# Side-chain requirements of a minibinder against a Mut7-C domain-containing protein

An exposed β-strand next to the end of a helix presents a mixed chemical problem. Its backbone groups and charged side chains are already well served by water, while its nonpolar side chains lie scattered among polar ones. A binder must repay the cost of displacing that water and still fit the surface closely. The site considered here is of this kind and belongs to a ubiquitin Mut7-C domain-containing protein from candidate division NC10.

Target sequence: MTEGLEPIRVTLRIPRSFGGYHRTTDERITVEALPGATVADLIRQAGLPEFEFGIAVVDGHRELLSYRPTDGETIDLLPIISGG

Starting minibinder, 71 residues: PNYRFTERSIDEILRRLRRAGYAQVAYRREETGLVNFNILIAPGRILPVRIDASASLEEAIRIIFREIRNQ

Backbone model:
């Protein structure tokens, strides 16, 4: 177990190109969580609807929502469903 | 942006929450000028608190902890 139990701080970003035209949606949500939290955990803690997101993009690479970010990472969230 | 909350002010709020035992917190800035804090106050229970970006740091802290106390 990690010695300090220091929280990690991760930014969830919803790119406008994937999130539609909604300008009232916050594009950046900063989450403090316990180390070992998955992207899915962070989405839940952020109060976002989990079912809308299926893929995380980290440093240009696609990851599953089971990915566990490190402190300071920015995670781009891709929606599962793109309405037409 | 013309808001009073800097990242430094938000960092202080998060630090105060952590010292009070609330270490799982998310925040976001809304286009309306509000800052929305989602605070895990109990297992499965998230308390949302919205703070006007024009609020002072001390006002924001008072509002947040008042809302926590009212739970």

On the target, the site comprises the strand from Glu27 to Ala33, the helical residues Arg44 to Ala46, and neighbours that include Pro7, Arg9, Thr24 and Leu34. All structures and binding outcomes described here come from computation, not from measurement.

Each trial makes one swap in the working design, meaning the best binder so far, and is judged against it. The starting design, which first holds that role, cannot be placed on the target with confidence.

## Trial 1: A26T

The swap A26T puts a branched, hydroxyl-bearing threonine in place of Ala26 in the binder's first strand. With no reliable starting pose, the alanine has no assignable contacts. The change is predicted to weaken binding and is dropped. The variant's placement is also uncertain, so contacts cannot explain the result.

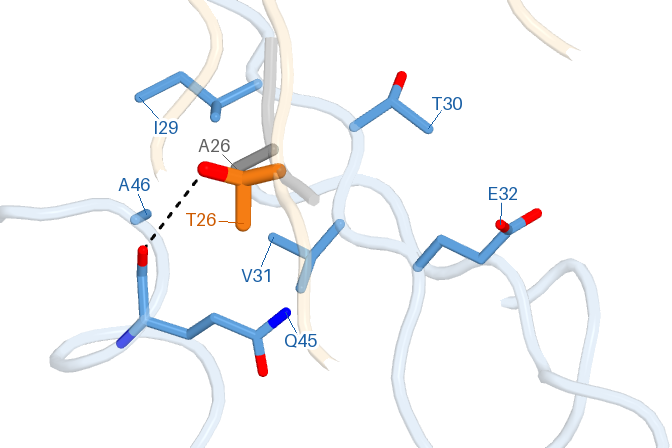
The A26T swap, with the old side chain in gray, the new one in orange, and target residues Ile29 to Glu32, Gln45 and Ala46 in blue. The close-ups each come from a single predicted structure, whose polar contacts are dashed; the text counts only contacts that most of the models share.

## Trial 2: Q24A

In the same strand, Q24A trims the binder's Gln24, whose partners are likewise undefined, to a methyl side chain. Weaker binding is predicted, and the glutamine stays. No dependable pose emerges to show what the lost amide might contribute.

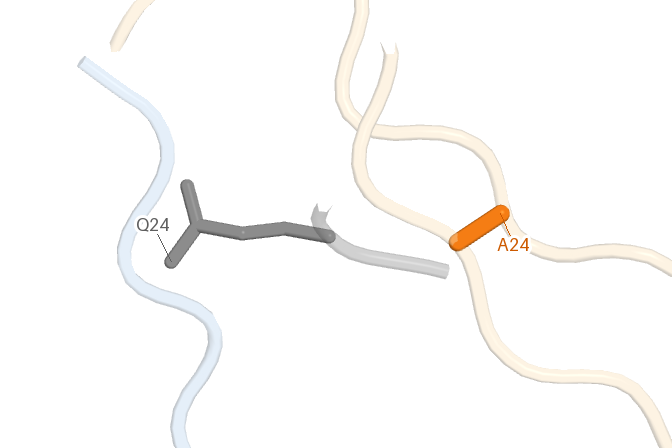
The Q24A swap, with the old binder laid onto the new pose and no target residue near enough to draw.

## Trial 3: A26V

A26V replaces the binder's Ala26, still without known contacts, with valine, which is shaped like threonine but wholly nonpolar. This swap is predicted to weaken binding and is set aside. The complex remains unresolved, although the shared result with threonine suggests that bulk matters more here than polarity.

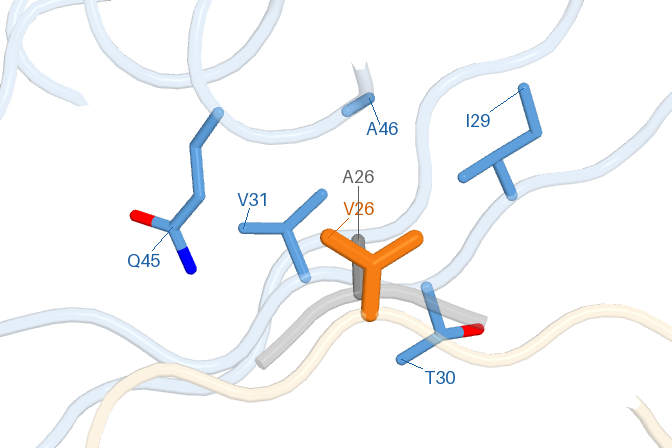
The A26V swap beside target residues Ile29, Thr30, Val31, Gln45 and Ala46.

## Trial 4: R18V

In the binder's first helix, R18V exchanges the long, positively charged Arg18, which has no assignable partner, for a short hydrophobic residue. The prediction is for weakened binding, so the starting design stands. There is again no trustworthy pose to interpret. Valine's low preference for helices is one possible cause.

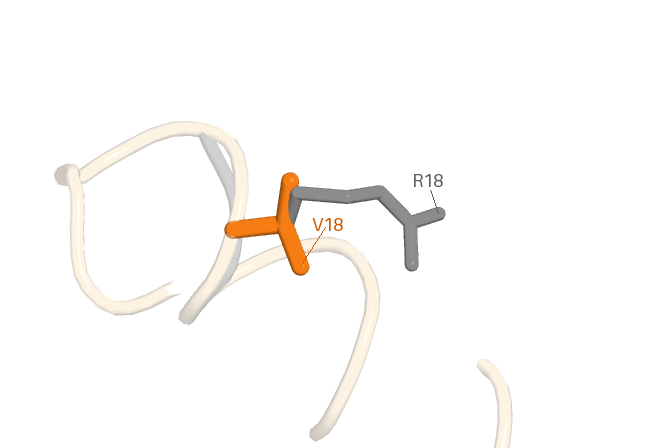
The R18V swap, with the old binder overlaid on the new pose and no target residue within drawing range.

## Trial 5: I46L

I46L converts Ile46, in the binder's third strand, to its isomer leucine. What the isoleucine touches is unknown. The swap is predicted to strengthen binding and enters the working design.

The binder now has a confident pose, in which Leu46 rests against the target's Gln45 and the first strand pairs with the target's strand. Leucine branches one carbon farther from the backbone than isoleucine, which may let it meet the target's helix more comfortably.

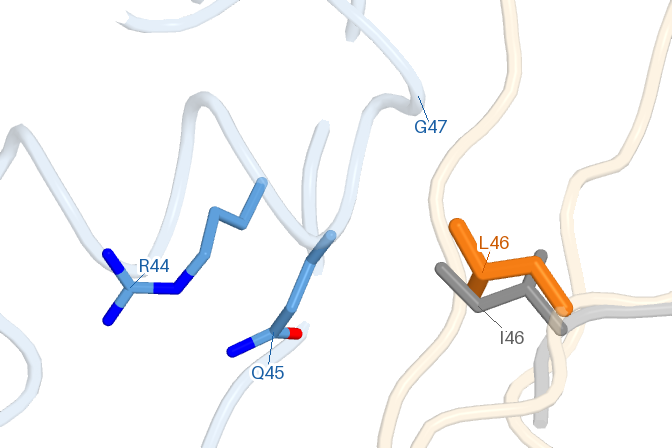
The I46L swap with target residues Arg44, Gln45 and Gly47.

## Trial 6: Y27S

The binder's Tyr27, in the first strand, lies against the target's Thr30, and their backbones share a hydrogen bond. Y27S removes the aromatic ring and leaves a small polar side chain. Binding is predicted to weaken, and tyrosine is retained.

The serine variant has no well-defined placement. Serine could form the same backbone bond, so the loss probably reflects the ring's packing or tyrosine's greater tendency to adopt a strand conformation.

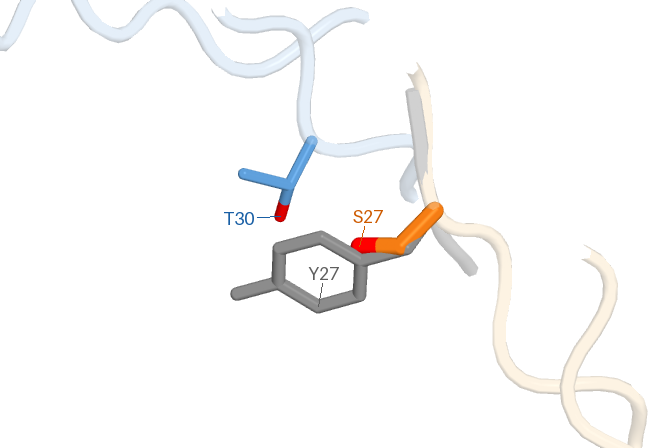
The Y27S swap next to the target's Thr30.

## Trial 7: V25Y

V25Y introduces a large aromatic group at the binder's Val25, a first-strand residue whose backbone hydrogen-bonds to that of the target's Glu32. The swap is predicted to weaken binding greatly and is not kept. Confidence in the pose is lost. Valine is compact and well suited to strands, and a tyrosine may crowd its surroundings enough to disturb the backbone pairing.

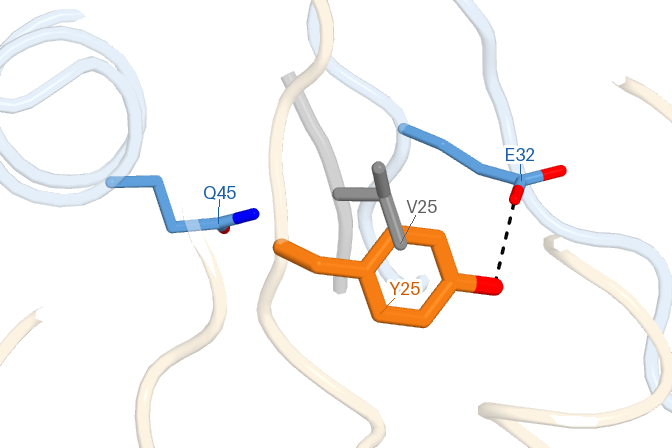
The V25Y swap with target residues Glu32 and Gln45.

## Trial 8: Q24A

Q24A is now applied to the design carrying Leu46, where the binder's Gln24 sits against the target's Gln45. Here the model predicts sharply weakened binding, and the working design is unchanged. The alanine variant cannot be placed reliably. A methyl group is presumably too short to preserve the contact with the target's helix.

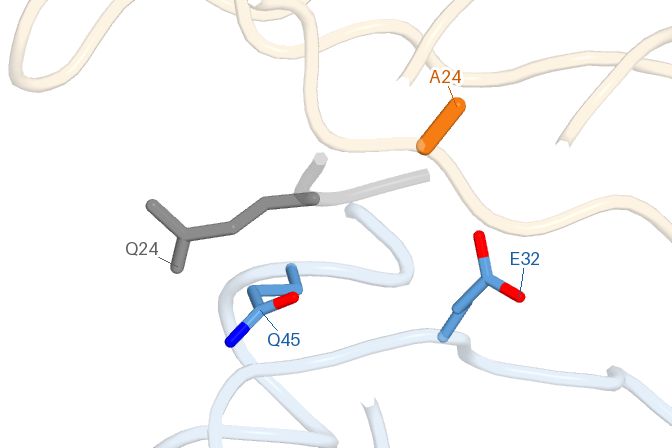
The Q24A variant laid onto the earlier design's pose, near target residues Glu32 and Gln45.

## Trial 9: A23P

The binder's Ala23 lies in the loop leading into the first strand and only grazes the target's Glu32 and Ala33. A23P replaces it with proline. Stronger binding is predicted, and Pro23 is carried forward alongside Leu46.

The proline brushes the same target residues and also Pro7 and Leu34, all lightly. Its ring may add a little nonpolar contact, and its restricted backbone may help hold the adjoining strand ready for pairing.

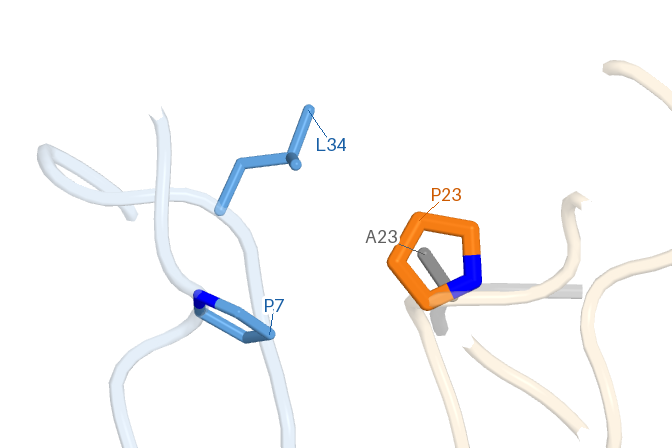
The A23P swap near the target's Pro7 and Leu34.

## Trial 10: A26Q

In the working design, the binder's Ala26 nestles against Val31 of the target's strand and Ala46 of its helix. A26Q substitutes a longer, flexible, polar side chain. This is predicted to weaken binding severely, so alanine remains.

No credible pose is obtained for the variant. The space between the target's strand and helix appears to fit a methyl group and little more, which would also account for the earlier results with threonine and valine.

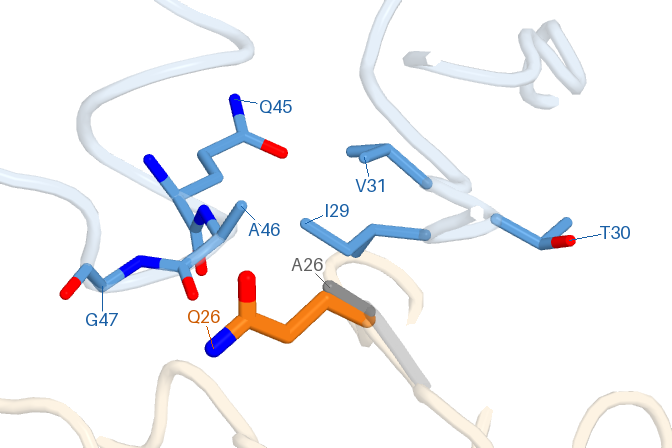
The A26Q variant laid onto the earlier design's pose, among target residues Ile29 to Val31 and Gln45 to Gly47.

## Trial 11: L46V

L46V shortens the binder's Leu46, the third-strand residue in contact with the target's Gln45. A large weakening of binding is predicted, and leucine is kept.

Val46 makes only glancing contact with the target's Arg44 and Gln45. Both valine and isoleucine branch at the β-carbon, and both fare worse than leucine. The position therefore seems to need leucine's shape and reach as well as a hydrophobic surface.

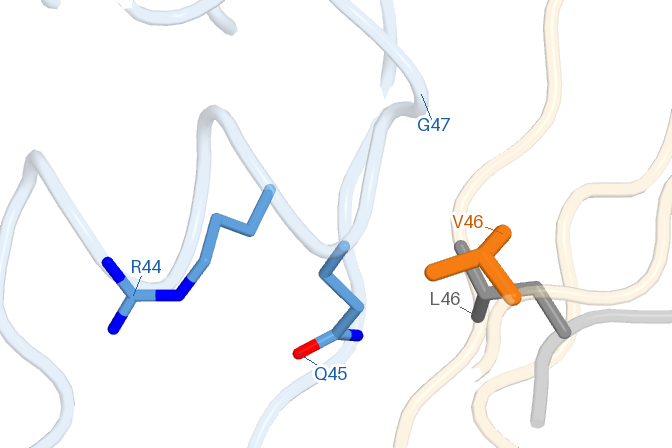
The L46V swap beside target residues Arg44, Gln45 and Gly47.

## Trial 12: R28E

Arg28, in the binder's first strand, forms a salt bridge with the target's Glu27 and lies along both that residue and Ile29. R28E reverses its charge. The swap is predicted to weaken binding markedly and is discarded.

The variant's position on the target becomes uncertain. The likely cause is that an attractive pair gives way to neighbouring carboxylates that repel each other, although losing the packing of the long arginine chain may also contribute.

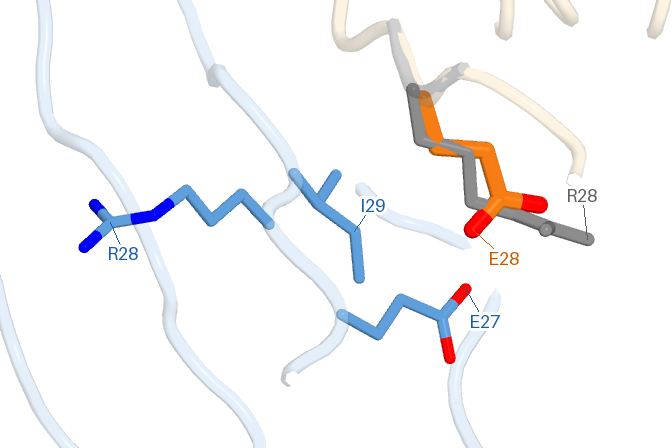
The binder's R28E variant laid onto the earlier design's pose, with the target's Glu27, Arg28 and Ile29.

## Trial 13: L40M

L40M places an unbranched methionine in the binder's second strand, where Leu40 makes no consistent contact with the target. The change is predicted to strengthen binding, and Met40 joins Pro23 and Leu46 in the working design.

The methionine reaches the target's Gln45, which the binder's Gln24 and Leu46 also touch. Its longer, more flexible chain plausibly spans a gap that leucine leaves open.

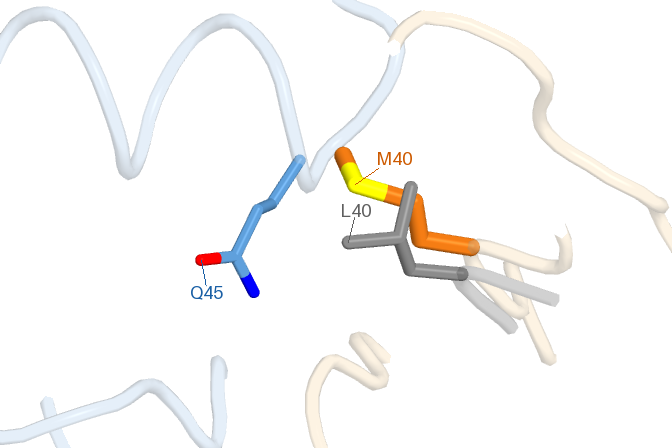
The L40M swap next to the target's Gln45.

## Trial 14: L14K

From the binder's first helix, Leu14 leans on the target's Glu32. L14K puts a positive charge near this acidic residue. Binding is predicted to weaken substantially, and the leucine stays.

Despite the apparent charge match, the lysine variant yields no reliable complex. Leucine may help seat the binder's helix against its own sheet while covering the nonpolar stem of the glutamate. A lysine in such a sheltered place would pay heavily for shedding its water.

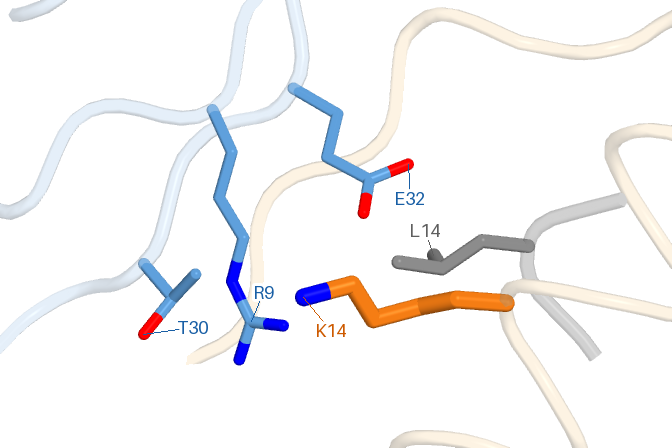
The L14K swap with target residues Arg9, Thr30 and Glu32.

## Trial 15: A26V

A26V is tested in the design containing Pro23, Met40 and Leu46, where the binder's Ala26 still meets the target's Val31 and Ala46. The model predicts much weaker binding, and the swap is rejected.

The valine variant has no settled pose. Valine matches the nonpolar character of these neighbours, so excess size is the simplest explanation that covers valine, threonine and glutamine together.

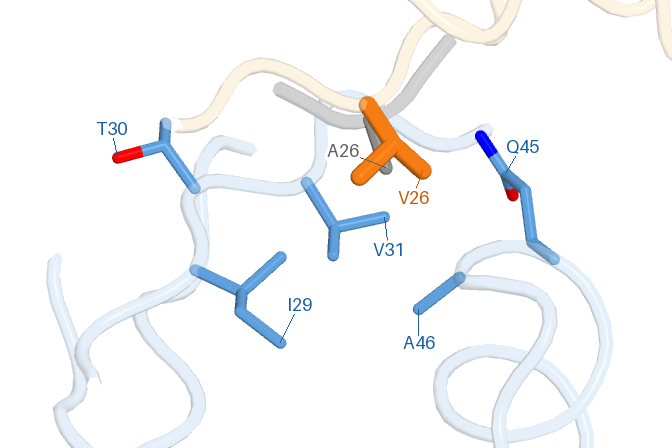
The A26V swap among the target's Ile29, Thr30, Val31, Gln45 and Ala46.

## Trial 16: L34A

L34A cuts back the binder's own Leu34, a second-strand residue with no persistent target contact. The swap is predicted to strengthen binding and is adopted. Ala34 does not engage the target steadily either, so the contacts leave the gain unexplained. An indirect effect on the binder's fold is possible.

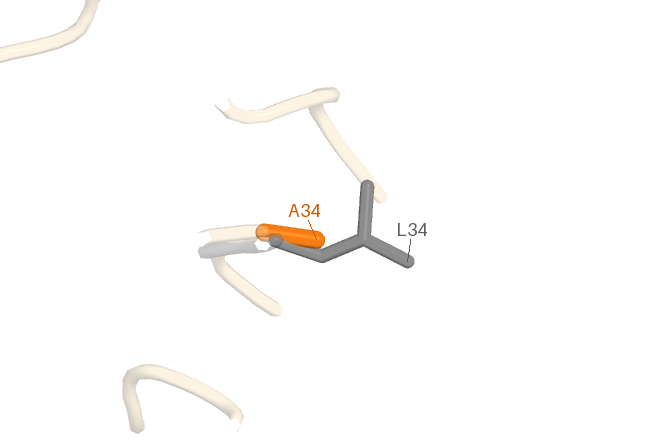
The binder's L34A swap, with no target residue close enough to be shown.

## Trial 17: Q24F

The binder's Gln24 now lies against the target's Leu34 and Gln45 and forms a hydrogen bond with the latter. Q24F replaces its amide with an aromatic ring. This is predicted to weaken binding considerably, and glutamine is retained.

Phe24 still touches the target's Leu34 but loses both the packing and the hydrogen bond with Gln45. The binder's Pro23, which by now fits closely against the target's Leu34, loses that packing too. Taken with the alanine results, this suggests that the position needs both length and a polar tip.

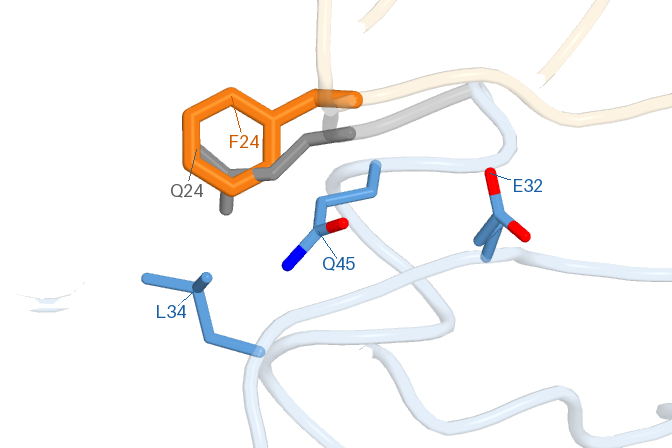
The Q24F swap with target residues Glu32, Leu34 and Gln45.

## The resulting design

The best design overall carries A23P, L34A, L40M and I46L. Together these swaps are predicted to strengthen binding greatly relative to the start, and the modelled interface is confident.

Final sequence: PNYRFTERSIDEILRRLRRAGYPQVAYRREETGAVNFNIMIAPGRLLPVRIDASASLEEAIRIIFREIRNQ

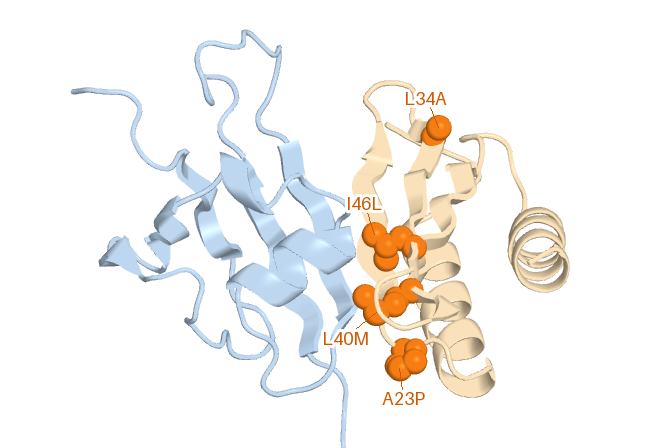
The whole final complex, with the target in pale blue, the binder in pale orange, and side chains that differ from the start as orange spheres.

## What this target wants from a binder

The predictions favor a binder strand that pairs with the target's strand, through backbone hydrogen bonds from the binder's Val25 and Tyr27 to the target's Glu32 and Thr30, respectively. Side chains matter even at these positions, with compact valine preferred at 25 and aromatic tyrosine at 27. Between them, position 26 needs a residue as small as alanine to fit against the target's Val31 and Ala46. Position 28 favors a long, positive side chain opposite the target's Glu27.

The target's Gln45 is the other focus, best met by a hydrogen-bonding glutamine at binder position 24 and a leucine at 46. Methionine is favored at 40, although its contact with Gln45 is not among the main ones in the final model. Proline suits position 23, beside the target's Leu34, and alanine is preferred at binder position 34 for reasons the interface does not reveal.

Around this centre, the binder's Leu14 covers the target's Glu32, and its Arg18 rests on the target's Pro7. The binder's Asp11 forms a salt bridge with the target's Arg9, while its Glu31 and Asn38 hydrogen-bond to the target's Thr24 and Ala46 backbone, respectively. No swap tests these polar links.

On the binder, the predictions argue against added bulk at 26, a large ring at 24 or 25, truncation at 24 or 27, and β-branching at 46. They also disfavor a negative charge at 28, lysine at 14 and valine at 18.